Design review of a minibinder against an Orbaceae thioesterase domain

The site on this target, a thioesterase domain-containing protein from Orbaceae, posed a problem of mixed chemistry. Aromatic and aliphatic side chains lay among loops rich in serine, glycine and asparagine, with charged groups nearby. A binder had to cover the greasy parts without leaving buried polar groups short of partners.

Target sequence: MLKAKPTIFLFPFAGGNSSSYSVISNQLSCTYTVVATELPGRGSLSRYKPLEDIDSLVDYLFNTVIKPKITDEKYFLYGHSMGGLIAYLLAYKISATSIQLPKHIIISGKSHPSCKTKSPLANLDSDIFWQEITKMGGTPNNLLLHQQLKDYFEPILRQDFKLIEKYNFIKPQKRLKVPMTIMYGEQDNMSLESIYRWQEENEEKINFIGMRGSHFFIFENVKRVTDYLISIA

Starting design, a minibinder of 72 residues: MKKFTEEELDKLMKSAKEMKEEALERYNRFRENSDDDDDDEEGFAEFLNGQFFKPLIDNFEDLREEVEEEEE

All structures and binding outcomes here were computed, and none was tested by experiment.

The binder's first helix lay against target Gln148, Leu149 and Tyr152 and reached the loop around Pro140. Its second helix ran from target Phe219 past Phe153 toward Arg47. Every mutation below was in the binder and was made on the best design so far.

1. The mutation p.Phe4Tyr added a hydroxyl to a ring in the binder's N-terminal loop that rested against target Tyr152. On this prediction, it would make binding essentially no different, and the starting design was retained. The tyrosine kept the same partner, although binder Met19 lost touch with target Leu149. The ring probably did the work in both cases, with no evident use for the hydroxyl.

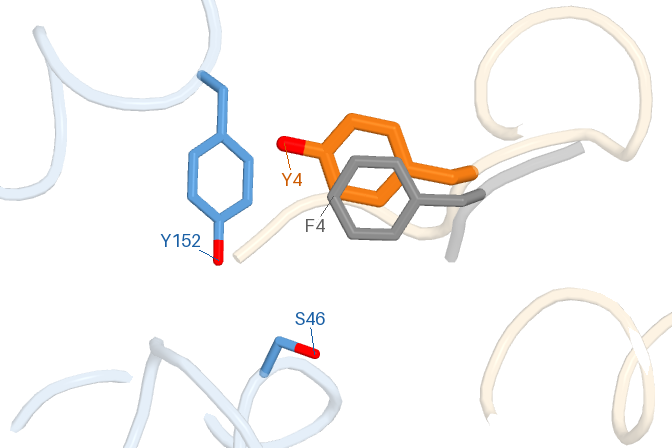
The p.Phe4Tyr site beside target Ser46 and Tyr152, with the old side chain in gray, the new one in orange and target residues in blue, as in all the close-ups. In every panel, a dashed line is a polar contact in that particular model; a bond that most other predictions lack is treated as absent in the text.

2. In p.Leu12Met/p.Glu22Ala, both mutations fell in the first helix. Leu12 had nestled against target Gln148, Leu149 and Tyr152, while Glu22 had hydrogen-bonded to target Asn142 and His146. With the pair introduced, the prediction was looser binding. The mutant could not be placed reliably on the target. Alanine cannot make glutamate's side-chain bonds, and flexible methionine may have fitted less snugly than leucine, but neither mutation was tested alone.

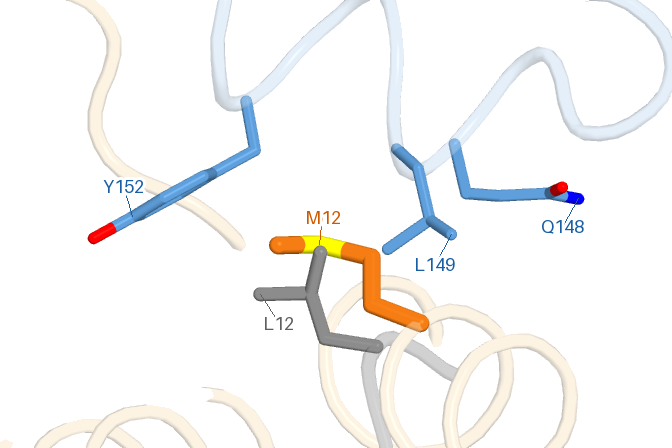
The p.Leu12Met site with target Gln148, Leu149 and Tyr152.

3. The mutation p.Lys2Phe replaced an N-terminal loop residue that only grazed target Ser46. Given this change, the mutant was expected to roughly equal the starting design in binding, and it was not kept. Phenylalanine made the same marginal contact, suggesting that the side chain was too peripheral for a ring to help.

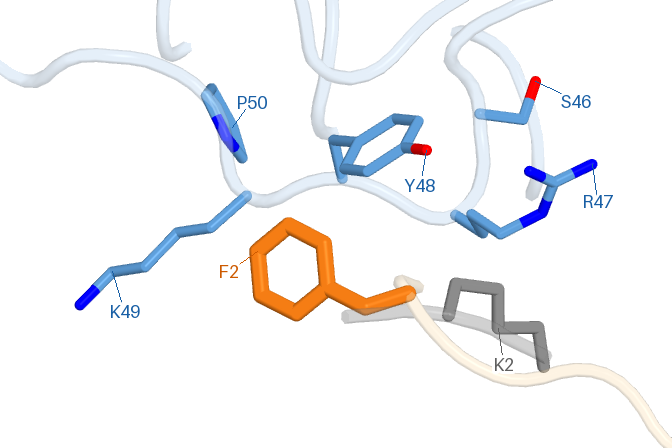
The p.Lys2Phe site alongside the target stretch from Ser46 to Pro50.

4. In the second helix, p.Leu48Asp put a carboxylate where leucine had touched target Val23 and Phe219. By the prediction, binding would be about unchanged, so the starting design stood. Aspartate met target Ser22 and Val23 and hydrogen-bonded to the Val23 backbone. Binder Gln51 also reached Ser22, and a hydrogen bond to target His146 passed from binder Glu22 to Ser15. The new polar contacts may have offset the lost hydrophobic one.

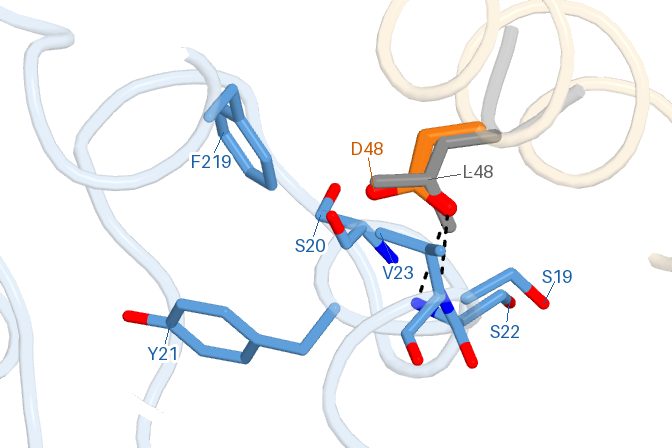
The p.Leu48Asp site with target Ser22, Val23 and Phe219, the old binder laid onto the new pose.

5. The mutation p.Lys11Pro altered a first-helix residue that leaned on target Gln148. With it in place, the modelled result was looser binding. No dependable bound arrangement emerged. Proline lacks the amide hydrogen that a helix needs, so it plausibly distorted the segment that also presented Leu12 to the target.

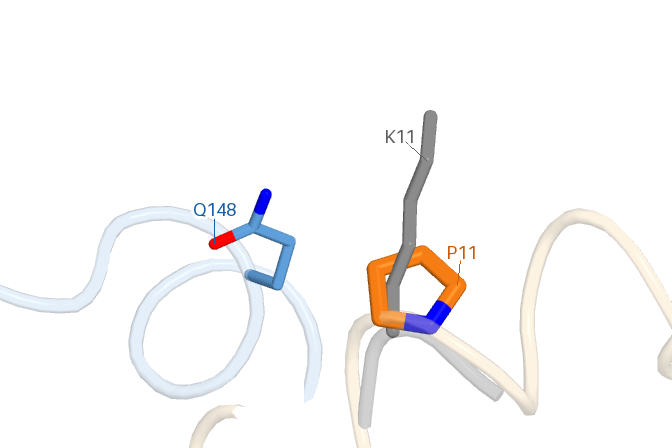
The p.Lys11Pro site next to target Gln148.

6. The pair p.Asp62Lys/p.Glu66Val removed acidic groups from the later part of the second helix. Asp62 had no consistent target partner, whereas Glu66 formed a salt bridge with target Arg47. This mutant was expected to surpass the starting design in binding, and it became the best design so far. Lys62 hydrogen-bonded to target Ser18 and Ser19 and lay along Gly43 and Ser44, while Val66 touched Ser44 and Arg47. The binder also shifted: its Phe47 and Gln51 reached target Phe219, Leu48 left that ring, and the Met19 backbone bonded to target Asn142. Lysine's reach may have suited the serines, but the gain could not be divided between the mutations.

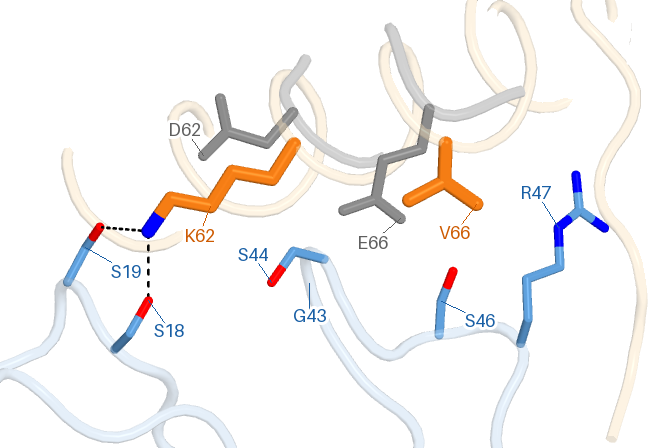
The p.Asp62Lys/p.Glu66Val sites with target Ser18, Ser19, Gly43, Ser44 and Arg47, the old binder laid onto the new pose.

7. Near the end of the same helix, p.Glu70Tyr replaced a glutamate that, in the shifted pose, made a salt bridge with target Arg47. On this prediction, the mutation would make binding stronger, and it was carried forward. Tyrosine lay against Arg47, and the backbone of binder Lys2 gained hydrogen bonds to target Ser46 and Arg47. Some contacts lapsed, including a bond from binder Asn59 to target Tyr152. An aromatic face is a good partner for arginine and may have helped the target loop settle against the binder's N-terminus.

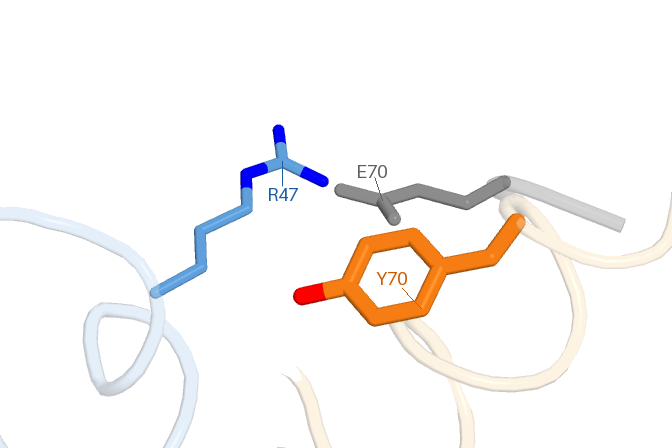
The p.Glu70Tyr site beside target Arg47.

8. The mutation p.Leu63His placed a polar ring where a second-helix leucine had rested on target Gly43. Once it was introduced, the forecast was far looser binding. The mutant had no trustworthy pose from which to read contacts. Glycine leaves the target's backbone exposed to close approach, and leucine may have covered it more comfortably than a rigid ring needing hydrogen-bond partners.

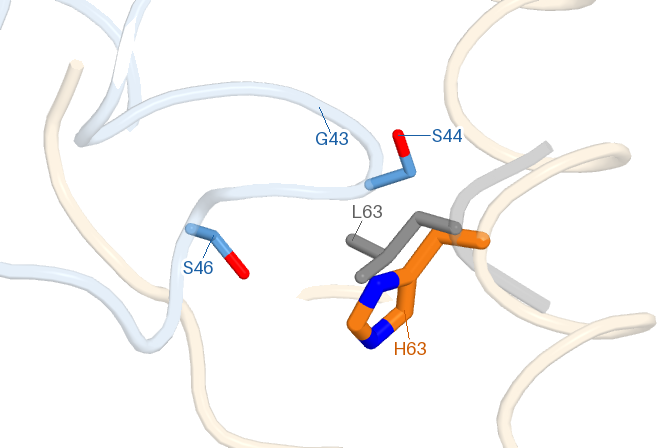
The p.Leu63His site with target Gly43, Ser44 and Ser46, the mutant laid onto the earlier design's pose.

9. With p.Leu63Lys, the same leucine over target Gly43 gave way to a long, charged side chain. The mutant was expected to fall far short of the best design so far in binding. Its placement was again uncertain. Taken with histidine, the result suggested that this spot preferred a nonpolar side chain.

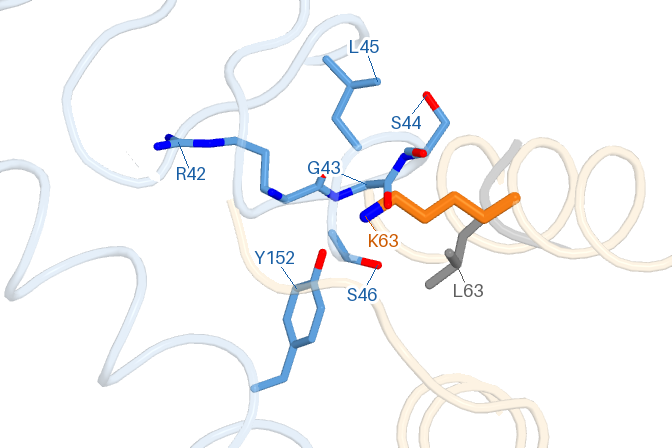
The p.Leu63Lys site with target Arg42 to Ser46 and Tyr152, the mutant laid onto the earlier design's pose.

10. The mutation p.Asn59Met changed a second-helix residue that touched target Asn17 and hydrogen-bonded to Ser18 and Glu38. According to the prediction, it would make binding much weaker. Methionine still met Asn17 and reached target Tyr152 and Phe153, but the asparagine's hydrogen bonds were gone, as were those from binder Lys2 to target Ser46. Extra hydrophobic contact apparently could not repay the loss of a partner for the serine and glutamate.

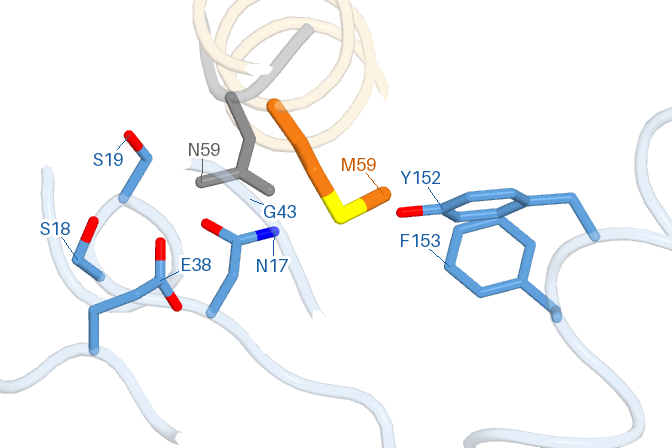
The p.Asn59Met site among target Asn17, Ser18, Glu38, Tyr152 and Phe153.

11. The pair p.Met19Tyr/p.Phe47Tyr touched both helices. Met19 had fitted among target Pro140, Asn142, Leu143, His146 and Leu149, and binder Phe47 had lain against target Phe219 and Glu220. With both tyrosines present, the computed outcome was far looser binding. No convincing complex was obtained. A rigid ring may have crowded the space that methionine filled, though the added hydroxyl at position 47 could also have been responsible.

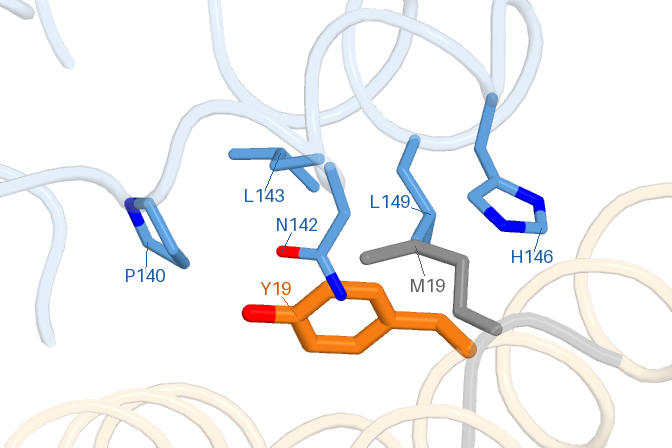
The p.Met19Tyr site with target Pro140, Asn142, Leu143, His146 and Leu149.

12. The mutation p.Gln51Arg lengthened a second-helix side chain whose only partner was target Phe219. Given the arginine, the mutant was expected to bind better than the best design so far, and it took that place. Arg51 reached target Phe13, Gly138, Phe216 and Phe219 and hydrogen-bonded to the Gly138 backbone, while binder Phe52 let go of target Thr139. Arginine probably suited this recess because its long stem and flat cationic tip could lie against aromatic rings while donating to a backbone carbonyl.

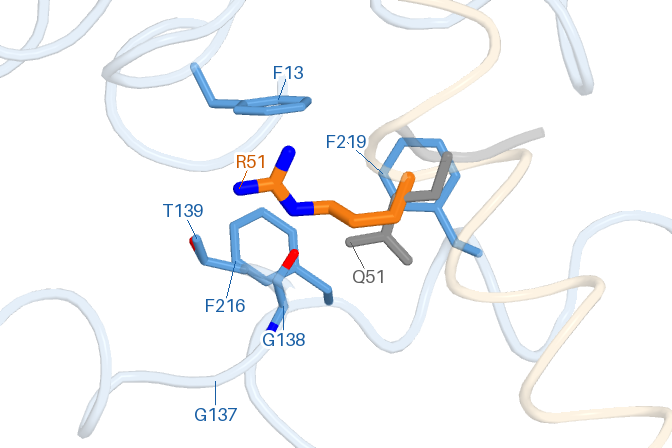
The p.Gln51Arg site with target Phe13, Gly138, Phe216 and Phe219.

13. In p.Arg51Ile, a short, branched hydrocarbon replaced the arginine that spanned those phenylalanines and bonded to target Gly138. On this prediction, binding would be much weaker. Isoleucine reached only Phe219. Binder Pro55 and Asn59 gained hydrogen bonds to target Asn17 and Gly43, respectively, but the Lys2 backbone lost its hold on target Ser46 and Arg47. Hydrophobicity alone seemed insufficient without arginine's length and polar tip.

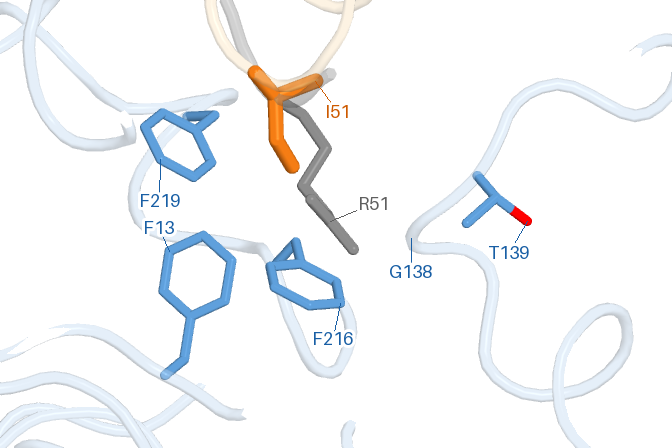
The p.Arg51Ile site with target Phe13, Gly138, Phe216 and Phe219.

14. The mutation p.Asn59Met returned, now alongside Arg51, replacing the asparagine that bonded to target Ser18 and Glu38. With methionine introduced, the prediction was far looser binding. It touched target Asn17 and Tyr152 but made no hydrogen bond. Binder Arg51 also lost its bond to target Gly138, and Leu63 came away from Gly43. Asparagine thus appeared to help position the whole helix.

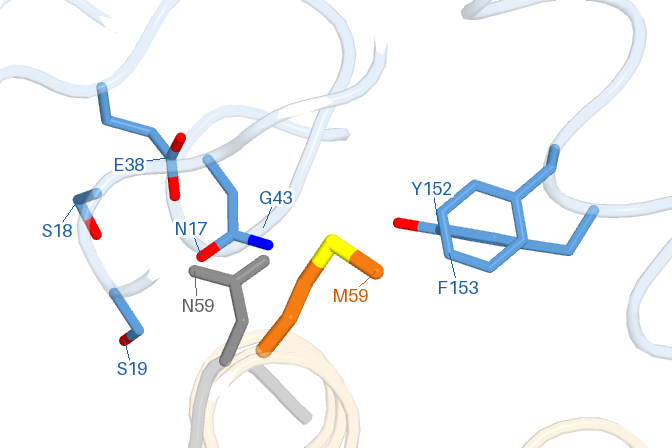
The p.Asn59Met site with target Asn17, Ser18, Glu38, Gly43 and Tyr152.

15. At the N-terminus, p.Met1Phe replaced a residue lying against target Arg47 and Lys49. The mutant was expected to about match the best design so far in binding, and methionine stayed. The ring settled instead against target Gly41, Pro50 and Pro155. A mobile chain end could plausibly trade one surface patch for another with little net effect.

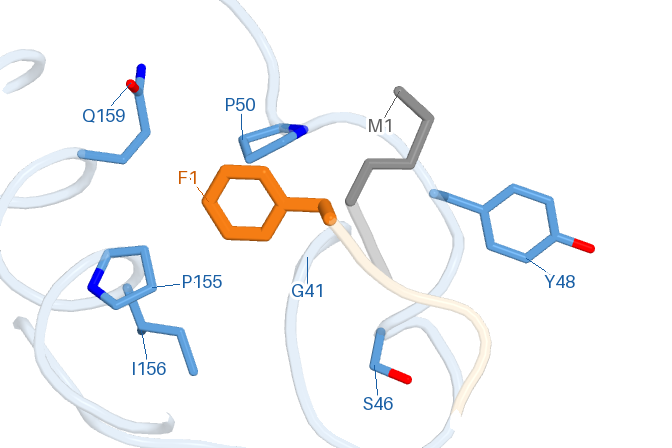
The p.Met1Phe site with target Gly41, Pro50 and Pro155.

16. The pair p.Leu48Met/p.Asn59Met changed a leucine that by then only brushed target Pro140, together with the asparagine bonded to target Ser18 and Glu38. By the prediction, the pair would make binding much weaker. The binder's position could not be established with confidence. Since p.Asn59Met alone had been enough for a large predicted loss, little could be concluded about methionine at position 48.

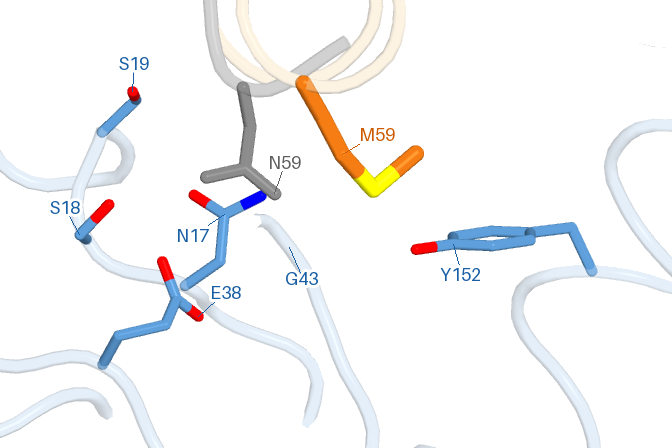
The p.Asn59Met site of this pair, with target Asn17, Ser18, Glu38 and Tyr152.

17. The mutation p.Leu63His was revisited in the design carrying Arg51, where leucine still covered target Gly43. With histidine introduced, the modelled result was looser binding, a plain loss rather than the earlier large one. This time a pose emerged, with the ring touching target Ser46 and hydrogen-bonding to Tyr152. Binder Pro55 and Asp58 gained bonds to target Asn17 and Ser19, respectively, but the Gly43 contact and the Lys2 backbone bonds disappeared. Histidine may have satisfied its polar ring at the expense of the fit along that target loop.

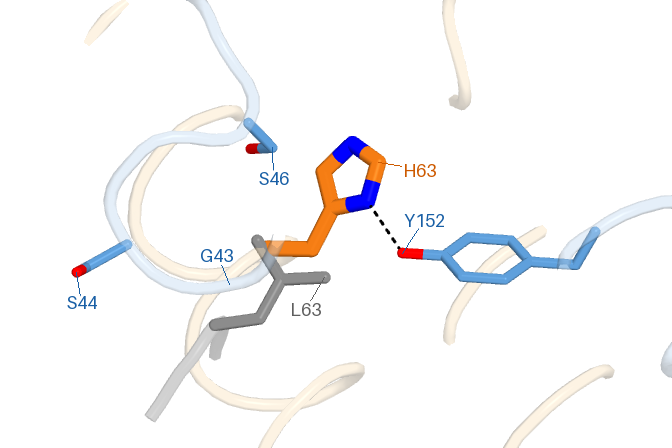
The p.Leu63His site with target Gly43, Ser44, Ser46 and Tyr152.

18. The mutation p.Phe4His put a smaller, more polar ring in the N-terminal loop, where phenylalanine now touched both target Ser46 and Tyr152. This mutant was expected to fall far short of the best design so far in binding. Histidine kept only Tyr152. Although binder Asn59 gained a bond to that tyrosine, Lys2 lost its backbone bonds to target Ser46 and Arg47. Given that tyrosine had been tolerated in the starting design, a six-membered ring may have been what steadied this loop.

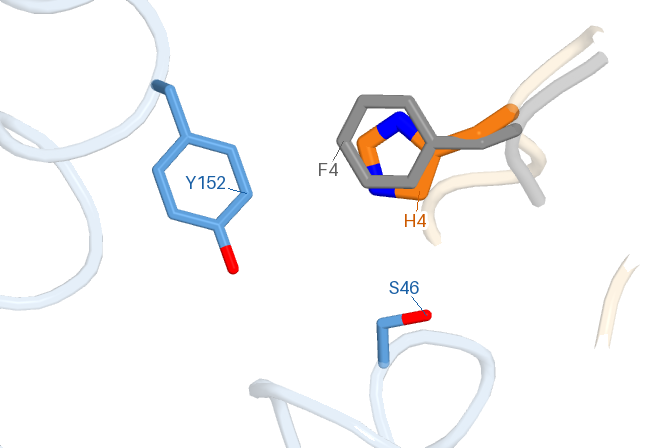
The p.Phe4His site beside target Ser46 and Tyr152.

The best design overall was mutant 12, carrying p.Gln51Arg/p.Asp62Lys/p.Glu66Val/p.Glu70Tyr. It was predicted to bind far better than the starting design, with a confidently modelled interface.

Final sequence: MKKFTEEELDKLMKSAKEMKEEALERYNRFRENSDDDDDDEEGFAEFLNGRFFKPLIDNFEKLREVVEEYEE

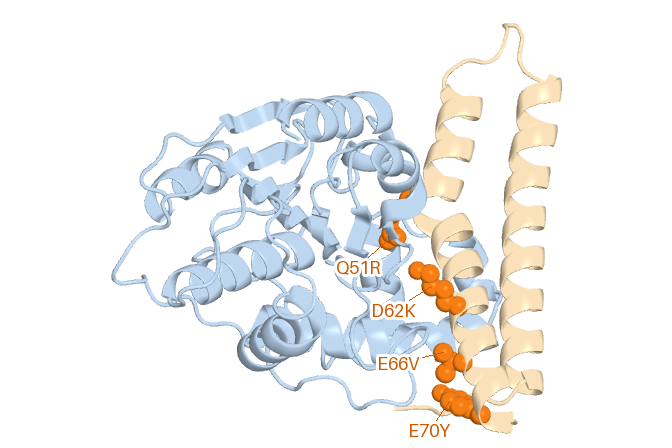
The whole final complex, with the target in pale blue, the binder in pale orange and the side chains that differ from the start as orange spheres.

The predictions favored a binder with a hydrophobic center and well-placed polar groups around it. Binder Leu12, Met19, Phe52, Phe53, Leu56 and Phe60 covered the target surface formed by Pro140, Leu143, Leu149, Tyr152 and Phe153, although none was tested alone. At position 51, the preference was for arginine, long enough to reach the target's Phe13, Phe216 and Phe219 and bond to Gly138. Position 59 favored asparagine's small amide facing target Ser18 and Glu38, and position 63 favored nonpolar leucine over target Gly43.

Further along, Lys62 and Val66 were favored as a pair against the target's serine-rich loops, and Tyr70 was preferred to a salt bridge at target Arg47. Phenylalanine at position 4 went with backbone bonding from binder Lys2 to target Ser46 and Arg47, which was wholly or partly lost in every weaker mutant that had a readable pose. Positions 1, 2 and 48 tolerated the single mutations tried, the latter two in the starting design.

The predictions argued against proline at position 11, isoleucine at 51, methionine at 59, histidine or lysine at 63 and histidine at 4, as well as the pairs p.Leu12Met/p.Glu22Ala and p.Met19Tyr/p.Phe47Tyr. They favored preserving the backbone bonds to the target's loops over gaining a new local contact at their expense.